# An antibody interface on a Methanoplanus thiamine S protein

Our target was a thiamine S protein from Methanoplanus, or possibly one domain of it. The site combined a stretch of strand, the loops around it and the C-terminal tail, and the binder was an antibody Fv.

Target sequence: MRCKFTLTKENITKEAEFEEGTPLSDLLFNCGIIPDTVIIELNGRIIPEDEPAEEADYDVVTTASRG

Starting heavy and light chains: VH: EVQLVESGPGLVQPSQSLSITCTVSGFSLSSYNVHWVRQSPGKGLEWLGVIWSGGGTDYNAAFISRLSITKDNSKSQVFFKMNSLQPNDTAVYYCDRVISGGGGIVYWGQGTLVTVSA VL: DVLMTQSPLSLPVSLGDQASISCRSSQTLVDSDGDIYLEWYLQKPGQSPKLLIYKGSKLLYGVPDRFSGSGSGTDFTLKISRVEAEDLGVYYCFQSLQYPPTFGGGTKLEIK

Computed backbone of the complex, before any changes:
Amino acid sequence: MRCKFTLTKENITKEAEFEEGTPLSDLLFNCGIIPDTVIIELNGRIIPEDEPAEEADYDVVTTASRG
Amino acid sequence: EVQLVESGPGLVQPSQSLSITCTVSGFSLSSYNVHWVRQSPGKGLEWLGVIWSGGGTDYNAAFISRLSITKDNSKSQVFFKMNSLQPNDTAVYYCDRVISGGGGIVYWGQGTLVTVSA
Amino acid sequence: DVLMTQSPLSLPVSLGDQASISCRSSQTLVDSDGDIYLEWYLQKPGQSPKLLIYKGSKLLYGVPDRFSGSGSGTDFTLKISRVEAEDLGVYYCFQSLQYPPTFGGGTKLEIK
């Protein structure tokens, strides 16, 4: 399965390959993105990093907030 | 599946201490912070404090003199202790986890009712 | 502490009505980058609160599109375009810009 992460503030797109059931946090980590530093969005909605990834184009928004 | 489960005493006598254990699953306490919130008839929802993934704590100033939060990462347990309980401390107590990037309190325990007898 | 004032306290509706709930804060909830630190939660009877809206207007996944959030500075609004039975309960606003984070007093959405 494949998805894209667009880092909206940095204007960078990264691609990930994964097996069904893989959490978004694992894919972000494998792309060099620390999950606690970002908010994940799909179609304008916030998605927890604990959710299994889907074949989709995610927006990834860097934040200064502590979680 | 992310879960948090509070286990508390139910009934506490005035001036006694409250101890609640939050047992977590589906995530590591070494990677995530745990917040505490209570809900009472008199004050509604109140944020009490947080234990950070690294073991540091921050407390609501109204509770700091009588509140202590600790944890055991290897047991996946967070320990909430509050001293000198009074009847207006009667509330449902929650342990909570936020999502990444400070993205809101998505994961709440079921809560444990603590009653302080008059 | 930041005081969060909700109105109305109780909001009786018929199913299918639009509902509008107000939250006002004693200090701005907008930081220097323009980010809004205002969330909305729904607590259904016998349940813990559930996040609906983050950053004033962003829906959590799985939240129906009939929910929307708006507002600026110190004045915020949650709207439901067509109330359904599953929407009944108590709505809380919550600020996390200033410590301690604080909740509003709640607005009970109930059937007439």

Every structure and every effect on binding described here was computed, and none was measured. Numbering runs sequentially along each chain, without an antibody numbering scheme. Each step was compared with the baseline, meaning the best design up to that point.

## Around the target's Ile39 and Ile46

We began with heavy Gly101→Ser and light Tyr54→Arg, a pair strongly disfavored by the calculation. Heavy Gly101, in CDR-H3, had made backbone hydrogen bonds with the target's Asp36 and Val38, while light Tyr54, in the framework, had rested on the target's Ile39 and Ile46. The variant could not be placed reliably on the target. Serine may have crowded a close backbone approach, or arginine may have suited the hydrophobic patch poorly.

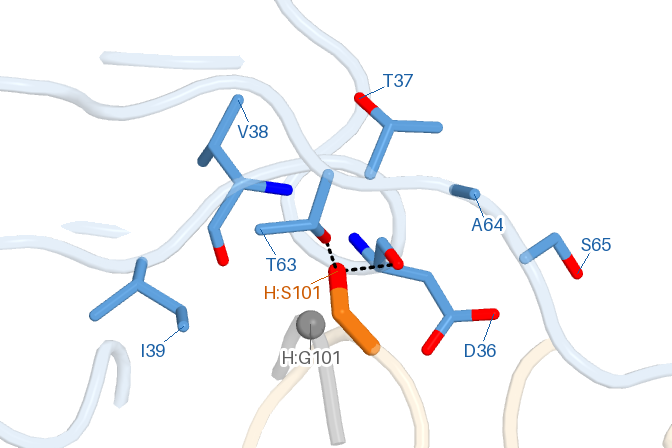
Heavy Gly101→Ser near target Asp36, Val38 and Thr63, with the old side chain in gray, the new one in orange and target residues in blue. The close-ups each come from a single predicted structure, whose polar contacts are dashed; a bond that most other predictions lack is treated as absent in the text.

Next came heavy Ile99→Val with light Lys55→Tyr, which was predicted to weaken binding. Heavy Val99 still touched the target's Pro48. Light Tyr55 settled against the target's Ile39, which the lysine had only grazed, and light Tyr37 reached the target's Ser65. So added contact did not pay off. Perhaps valine filled its space less well, though either swap could have been responsible.

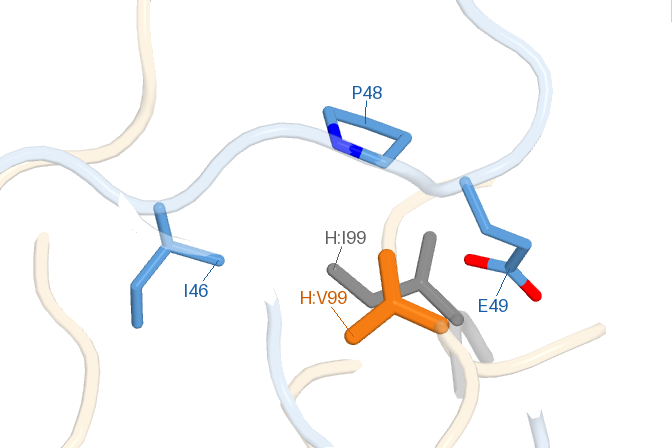
Heavy Ile99→Val beside target Ile46, Pro48 and Glu49.

Light Tyr54→Leu, on its own, was expected to enhance affinity greatly. Where tyrosine had spanned the target's Ile39 and Ile46, leucine met only Ile46, and light Lys58 stopped leaning on the target's Glu41 while keeping its salt bridge. Losing contacts hardly explains a gain, but a compact aliphatic side chain plausibly fitted this surface better than a bulky ring. This variant became the baseline.

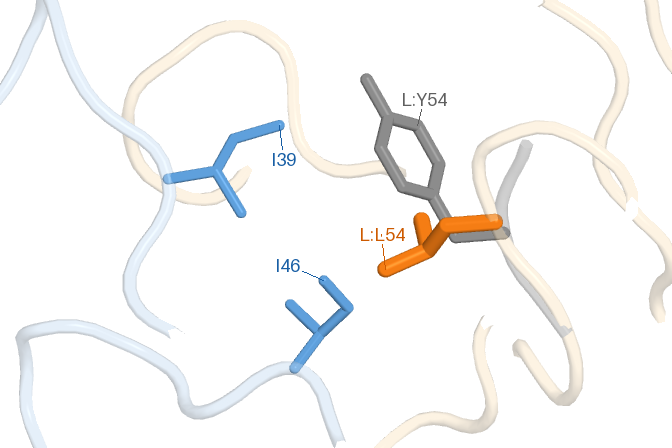
Light Tyr54→Leu with target Ile39 and Ile46.

## Along the loop from Arg45 to Glu51

Heavy Ser100→Ala left predicted binding about the same. The serine side chain had hydrogen-bonded to the target's Glu49 and the backbone of Val38. Alanine gave up those bonds, kept the backbone bond to Glu49 and lay against Asp36 and Glu49, while light Tyr61 drifted off the target's Ile47. The hydroxyl was apparently worth little overall, and the baseline kept serine.

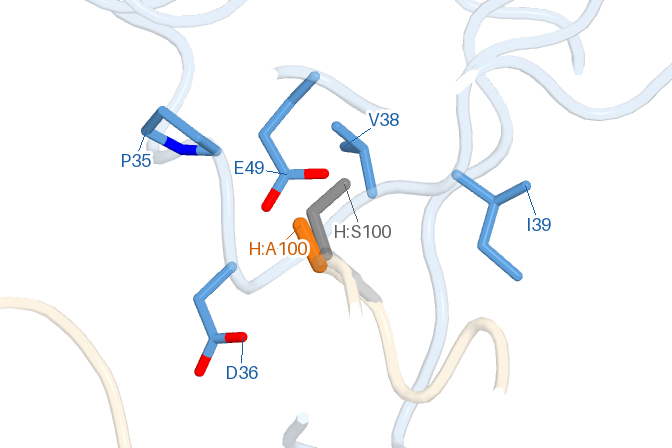
Heavy Ser100→Ala among target Asp36, Val38 and Glu49.

In CDR-L2, light Leu60→Pro was predicted to diminish binding sharply. The backbone hydrogen bond to the target's Arg45 survived, but the leucine's contacts with Ile46 and Pro48 disappeared, as did the one between light Tyr61 and the target's Ile47. Proline folds back onto its own backbone, so it probably lacked the reach to cover this hydrophobic stretch and may also have strained the loop.

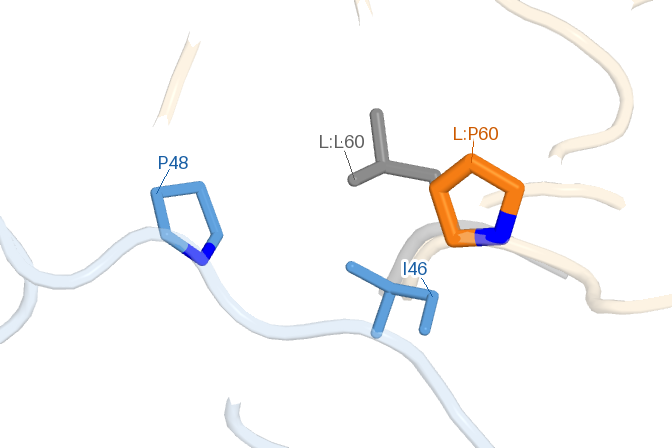
Light Leu60→Pro next to target Ile46 and Pro48.

The following step, heavy Tyr107→Ser, underperformed badly in silico. This CDR-H3 tyrosine had both lain against the target's Asp50 and hydrogen-bonded to it, whereas serine made no lasting contact. Heavy Trp52 picked up the target's Gly67 as heavy Val98 let it go. A hydroxyl alone was evidently insufficient, presumably because the ring both delivered it and supplied a surface.

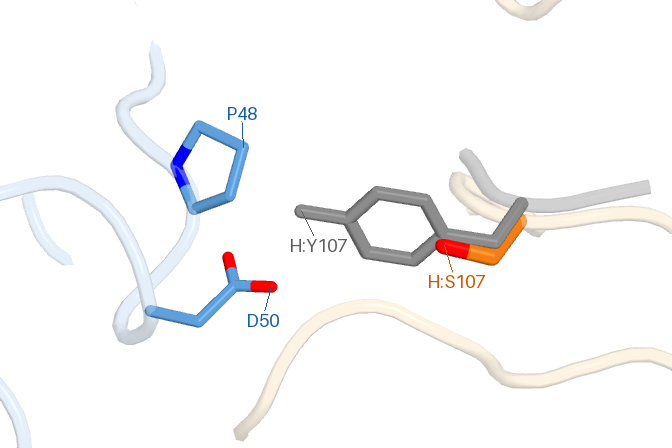
Heavy Tyr107→Ser near target Pro48 and Asp50.

Heavy Arg97→Tyr together with heavy Ser100→Asn was expected to reduce affinity substantially. The arginine had formed salt bridges with the target's Glu49 and Asp50, and the tyrosine merely brushed Glu49. Asparagine kept the backbone bond and contact with Glu49 but lost serine's side-chain bonds. Since alanine had shed those at little cost, the missing positive charge was the likelier cause, although this step did not isolate it.

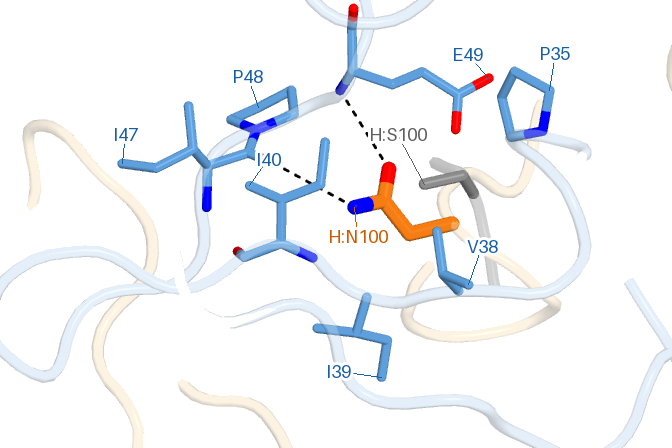
Heavy Ser100→Asn with target Pro35, Val38, Pro48 and Glu49.

We then had heavy Tyr32→Trp with light Lys58→Tyr, and the calculation disfavored them by a wide margin. In CDR-H1, tryptophan stayed against the target's Glu49 without the tyrosine's hydrogen bond. In CDR-L2, the new tyrosine touched the target's Glu41 and Ile46 but could not replace the salt bridge to Glu41. Heavy Tyr107 and light Leu60 also lost their hydrogen bonds, and the target's Arg66 traded heavy Trp52 for light Tyr37. Aromatic bulk seemed a poor substitute for matched polar partners, though the loss could not be divided between the swaps.

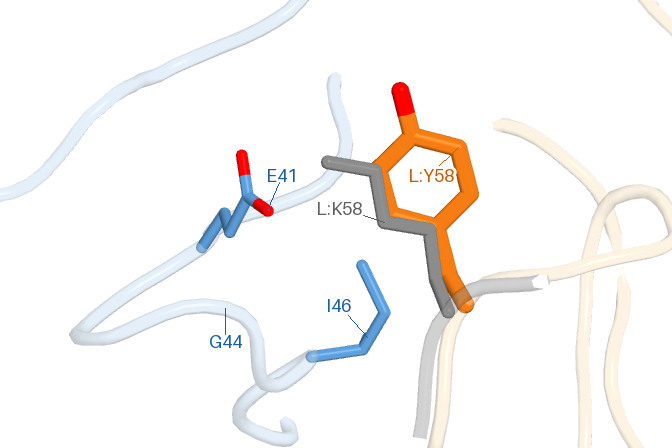
Light Lys58→Tyr beside target Glu41, Gly44 and Ile46.

Heavy Ile99→Leu was predicted to weaken binding severely. Leucine still met the target's Pro48, and the only contact lost was between heavy Val98 and the target's Gly67, which scarcely accounts for so large an effect. These side chains are isomers, so shape was the natural suspect: isoleucine branches right next to the backbone and may have held CDR-H3 in a better position.

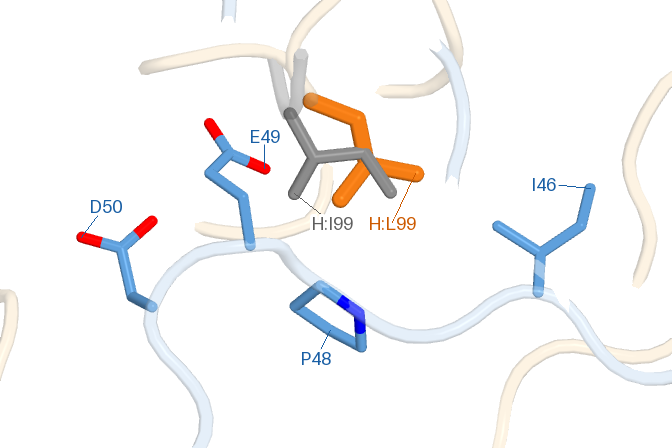
Heavy Ile99→Leu near target Ile46, Pro48 and Glu49.

With light Tyr61→Arg, computed affinity was essentially unchanged. Both residues made a backbone hydrogen bond with the target's Ile46 and touched Ile47. Arginine gave up the ring's contacts with Pro48 and Glu51 and the hydrogen bond to Glu51, but formed salt bridges with Glu51 and Glu54. It looked like an even trade, perhaps because water competes for exposed charges, and tyrosine stayed in the baseline.

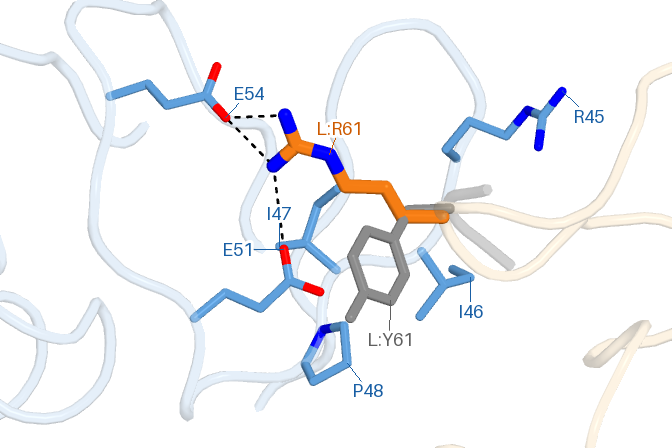
Light Tyr61→Arg with target Ile47, Pro48, Glu51 and Glu54.

## CDR-H3 and its heavy-chain neighbors

Heavy Ser100→Glu underperformed the baseline in silico. In place of serine's side-chain bonds, glutamate hydrogen-bonded to the backbone of the target's Asp36, and it lay against Pro35, Asp36 and Glu49. That put a negative charge close to the carboxylates of Asp36 and Glu49, and repulsion probably outweighed the added contact. Heavy Trp52 also lost touch with the target's Arg66.

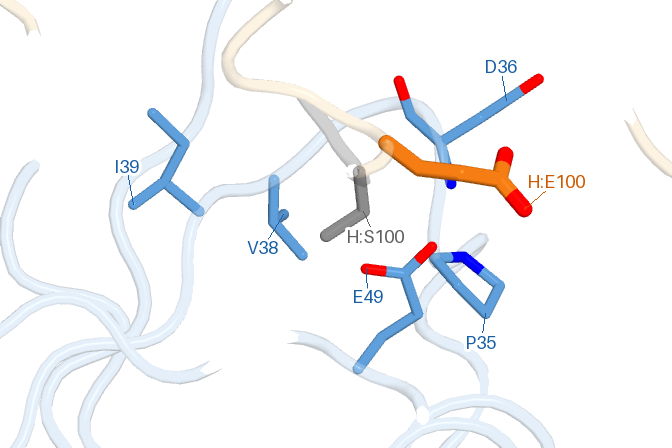
Heavy Ser100→Glu among target Pro35, Asp36 and Glu49.

Heavy Trp52→Thr with heavy Ser100→Trp was predicted to boost binding. In CDR-H2, threonine abandoned the contact with the target's Arg66 and found no stable replacement. The new tryptophan lost serine's side-chain bonds but kept the backbone bond to the target's Glu49, and it spread across Ser25, Leu28, Pro35, Asp36, Val38 and Glu49. Heavy Gly101 remained bonded to the target's Asp36, though no longer backbone to backbone. The broad, uncharged ring seemed the likelier source of the gain, and both swaps entered the baseline.

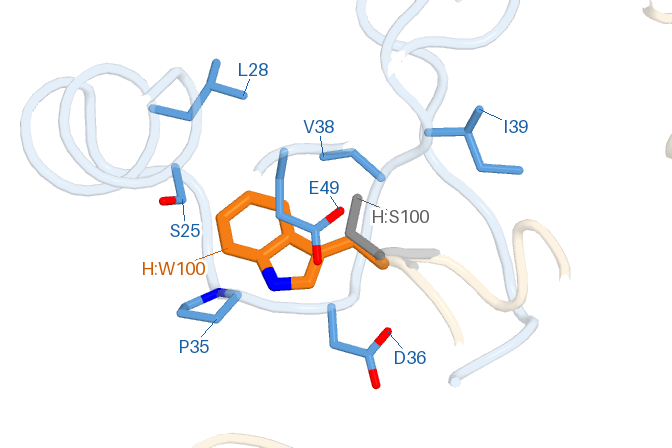
Heavy Ser100→Trp with target Ser25, Leu28, Pro35, Asp36, Val38 and Glu49.

From there, heavy Ile99→Arg and light Leu60→Lys were expected to reduce affinity drastically. The original side chains had covered the target's Pro48 and Ile46 respectively, and without them no dependable bound arrangement emerged. Acidic residues lay nearby, but these positions faced hydrophobic ones, where burying either charge would probably have been costly.

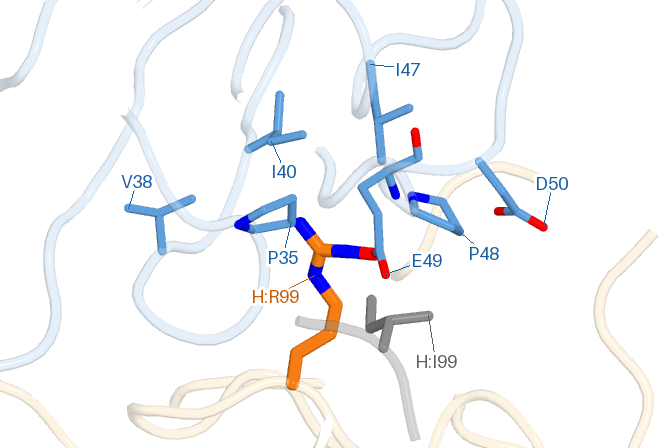
Heavy Ile99→Arg near target Ile47, Pro48, Glu49 and Asp50.

Another pair, heavy Tyr32→Asn and heavy Arg97→Ser, was heavily disfavored by the calculation. The tyrosine had hydrogen-bonded to the target's Glu49, and the arginine had paired with Glu49 and Asp50. How the variant would sit on the target was too uncertain to read contacts from. Shorter, neutral side chains presumably could not engage that acidic pair, although neither swap was tested alone.

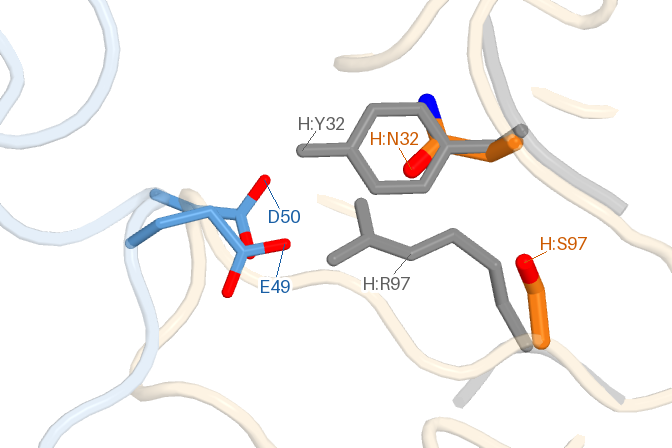
Heavy Tyr32→Asn and Arg97→Ser beside target Glu49 and Asp50, with the variant laid onto the earlier design's pose.

Heavy Gly101→Leu was predicted to diminish binding markedly. The glycine backbone had bonded to the target's Asp36, Val38 and Thr63, whereas leucine engaged only Asp36. Heavy Trp100 shifted away from the target's Ser25 and Leu28 toward Ile39 and Thr63, and heavy Tyr32 lost its bond to the target's Glu49. This suggested that a side chain here displaced the loop, which would also fit the earlier serine variant.

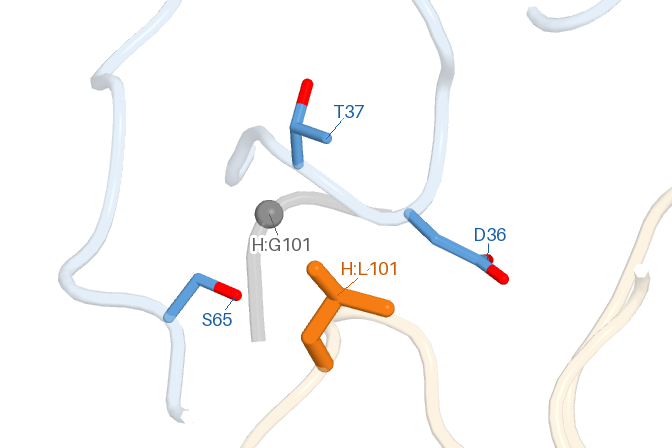
Heavy Gly101→Leu near target Asp36, Thr37 and Ser65, with the old binder laid onto the new pose.

Heavy Trp100→Ser, with heavy Thr52 left in place, fell far below the baseline in silico. Serine recovered its bond to the backbone of the target's Val38, and heavy Gly101 returned to backbone pairing with Asp36, but the broad coverage of Ser25, Leu28 and Pro35 was gone. This step isolated the tryptophan and supported crediting it with the earlier gain. It offered no evidence that threonine itself helped.

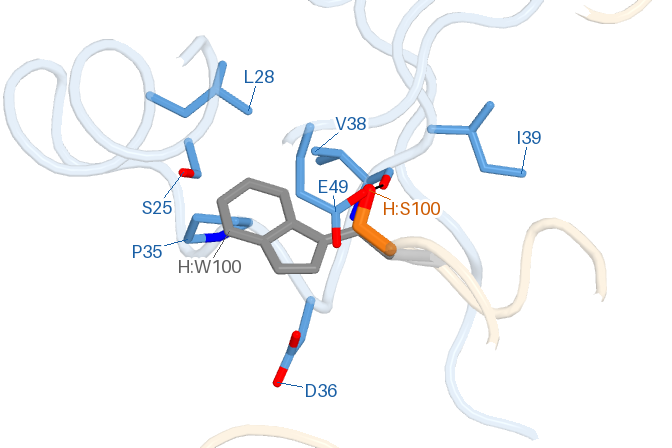
Heavy Trp100→Ser with target Ser25, Leu28, Pro35, Val38 and Glu49.

Heavy Ile99→Thr was predicted to weaken binding considerably. Threonine still touched the target's Pro48, now joined by heavy Val106, but heavy Gly101 lost its backbone bond with the target's Val38. Threonine branches as isoleucine does, so branching alone was not enough. Taken with the valine, leucine and arginine variants, this suggested that the position needed isoleucine's size, shape and hydrophobicity together.

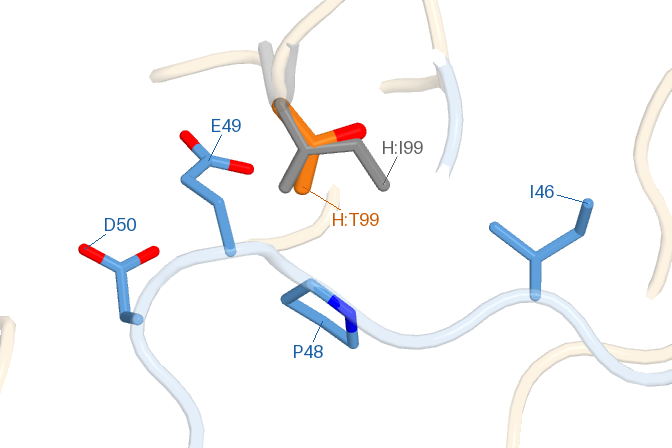
Heavy Ile99→Thr beside target Ile46, Pro48 and Glu49.

## The whole interface

The best design carried light Tyr54→Leu, heavy Trp52→Thr and heavy Ser100→Trp. It far outperformed the starting antibody in silico, and its interface was modelled with confidence.

Final heavy and light chains: VH: EVQLVESGPGLVQPSQSLSITCTVSGFSLSSYNVHWVRQSPGKGLEWLGVITSGGGTDYNAAFISRLSITKDNSKSQVFFKMNSLQPNDTAVYYCDRVIWGGGGIVYWGQGTLVTVSA VL: DVLMTQSPLSLPVSLGDQASISCRSSQTLVDSDGDIYLEWYLQKPGQSPKLLILKGSKLLYGVPDRFSGSGSGTDFTLKISRVEAEDLGVYYCFQSLQYPPTFGGGTKLEIK

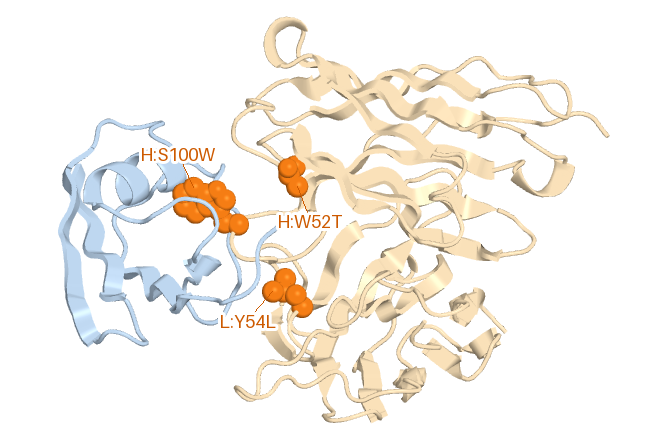
The final complex, with the target in pale blue, the binder in pale orange and side chains that differ from the start as orange spheres.

So what did this target want? On the heavy chain, the predictions favored a large aromatic at position 100, reaching the target's Leu28 and Pro35, flanked by isoleucine at 99 over Pro48 and glycine at 101 for a close backbone approach. For the target's Glu49 and Asp50, they favored a hydrogen-bonding tyrosine at heavy 107 and, on evidence from paired swaps only, arginine at heavy 97 and tyrosine at heavy 32.

On the light chain, they favored leucines at 54 and 60 against the target's Ile46, with the CDR-L2 backbone bonded along Arg45 and Ile46. Lysine at light 58 appeared to suit the target's Glu41, again from a paired step, and light 61 accepted either tyrosine or arginine.

The predictions argued against a negative charge at heavy 100, a side chain at heavy 101, proline at light 60 and even conservative swaps at heavy 99. More tentatively, they argued against placing charges over the target's Ile46 and Pro48, however inviting the neighboring acidic residues looked.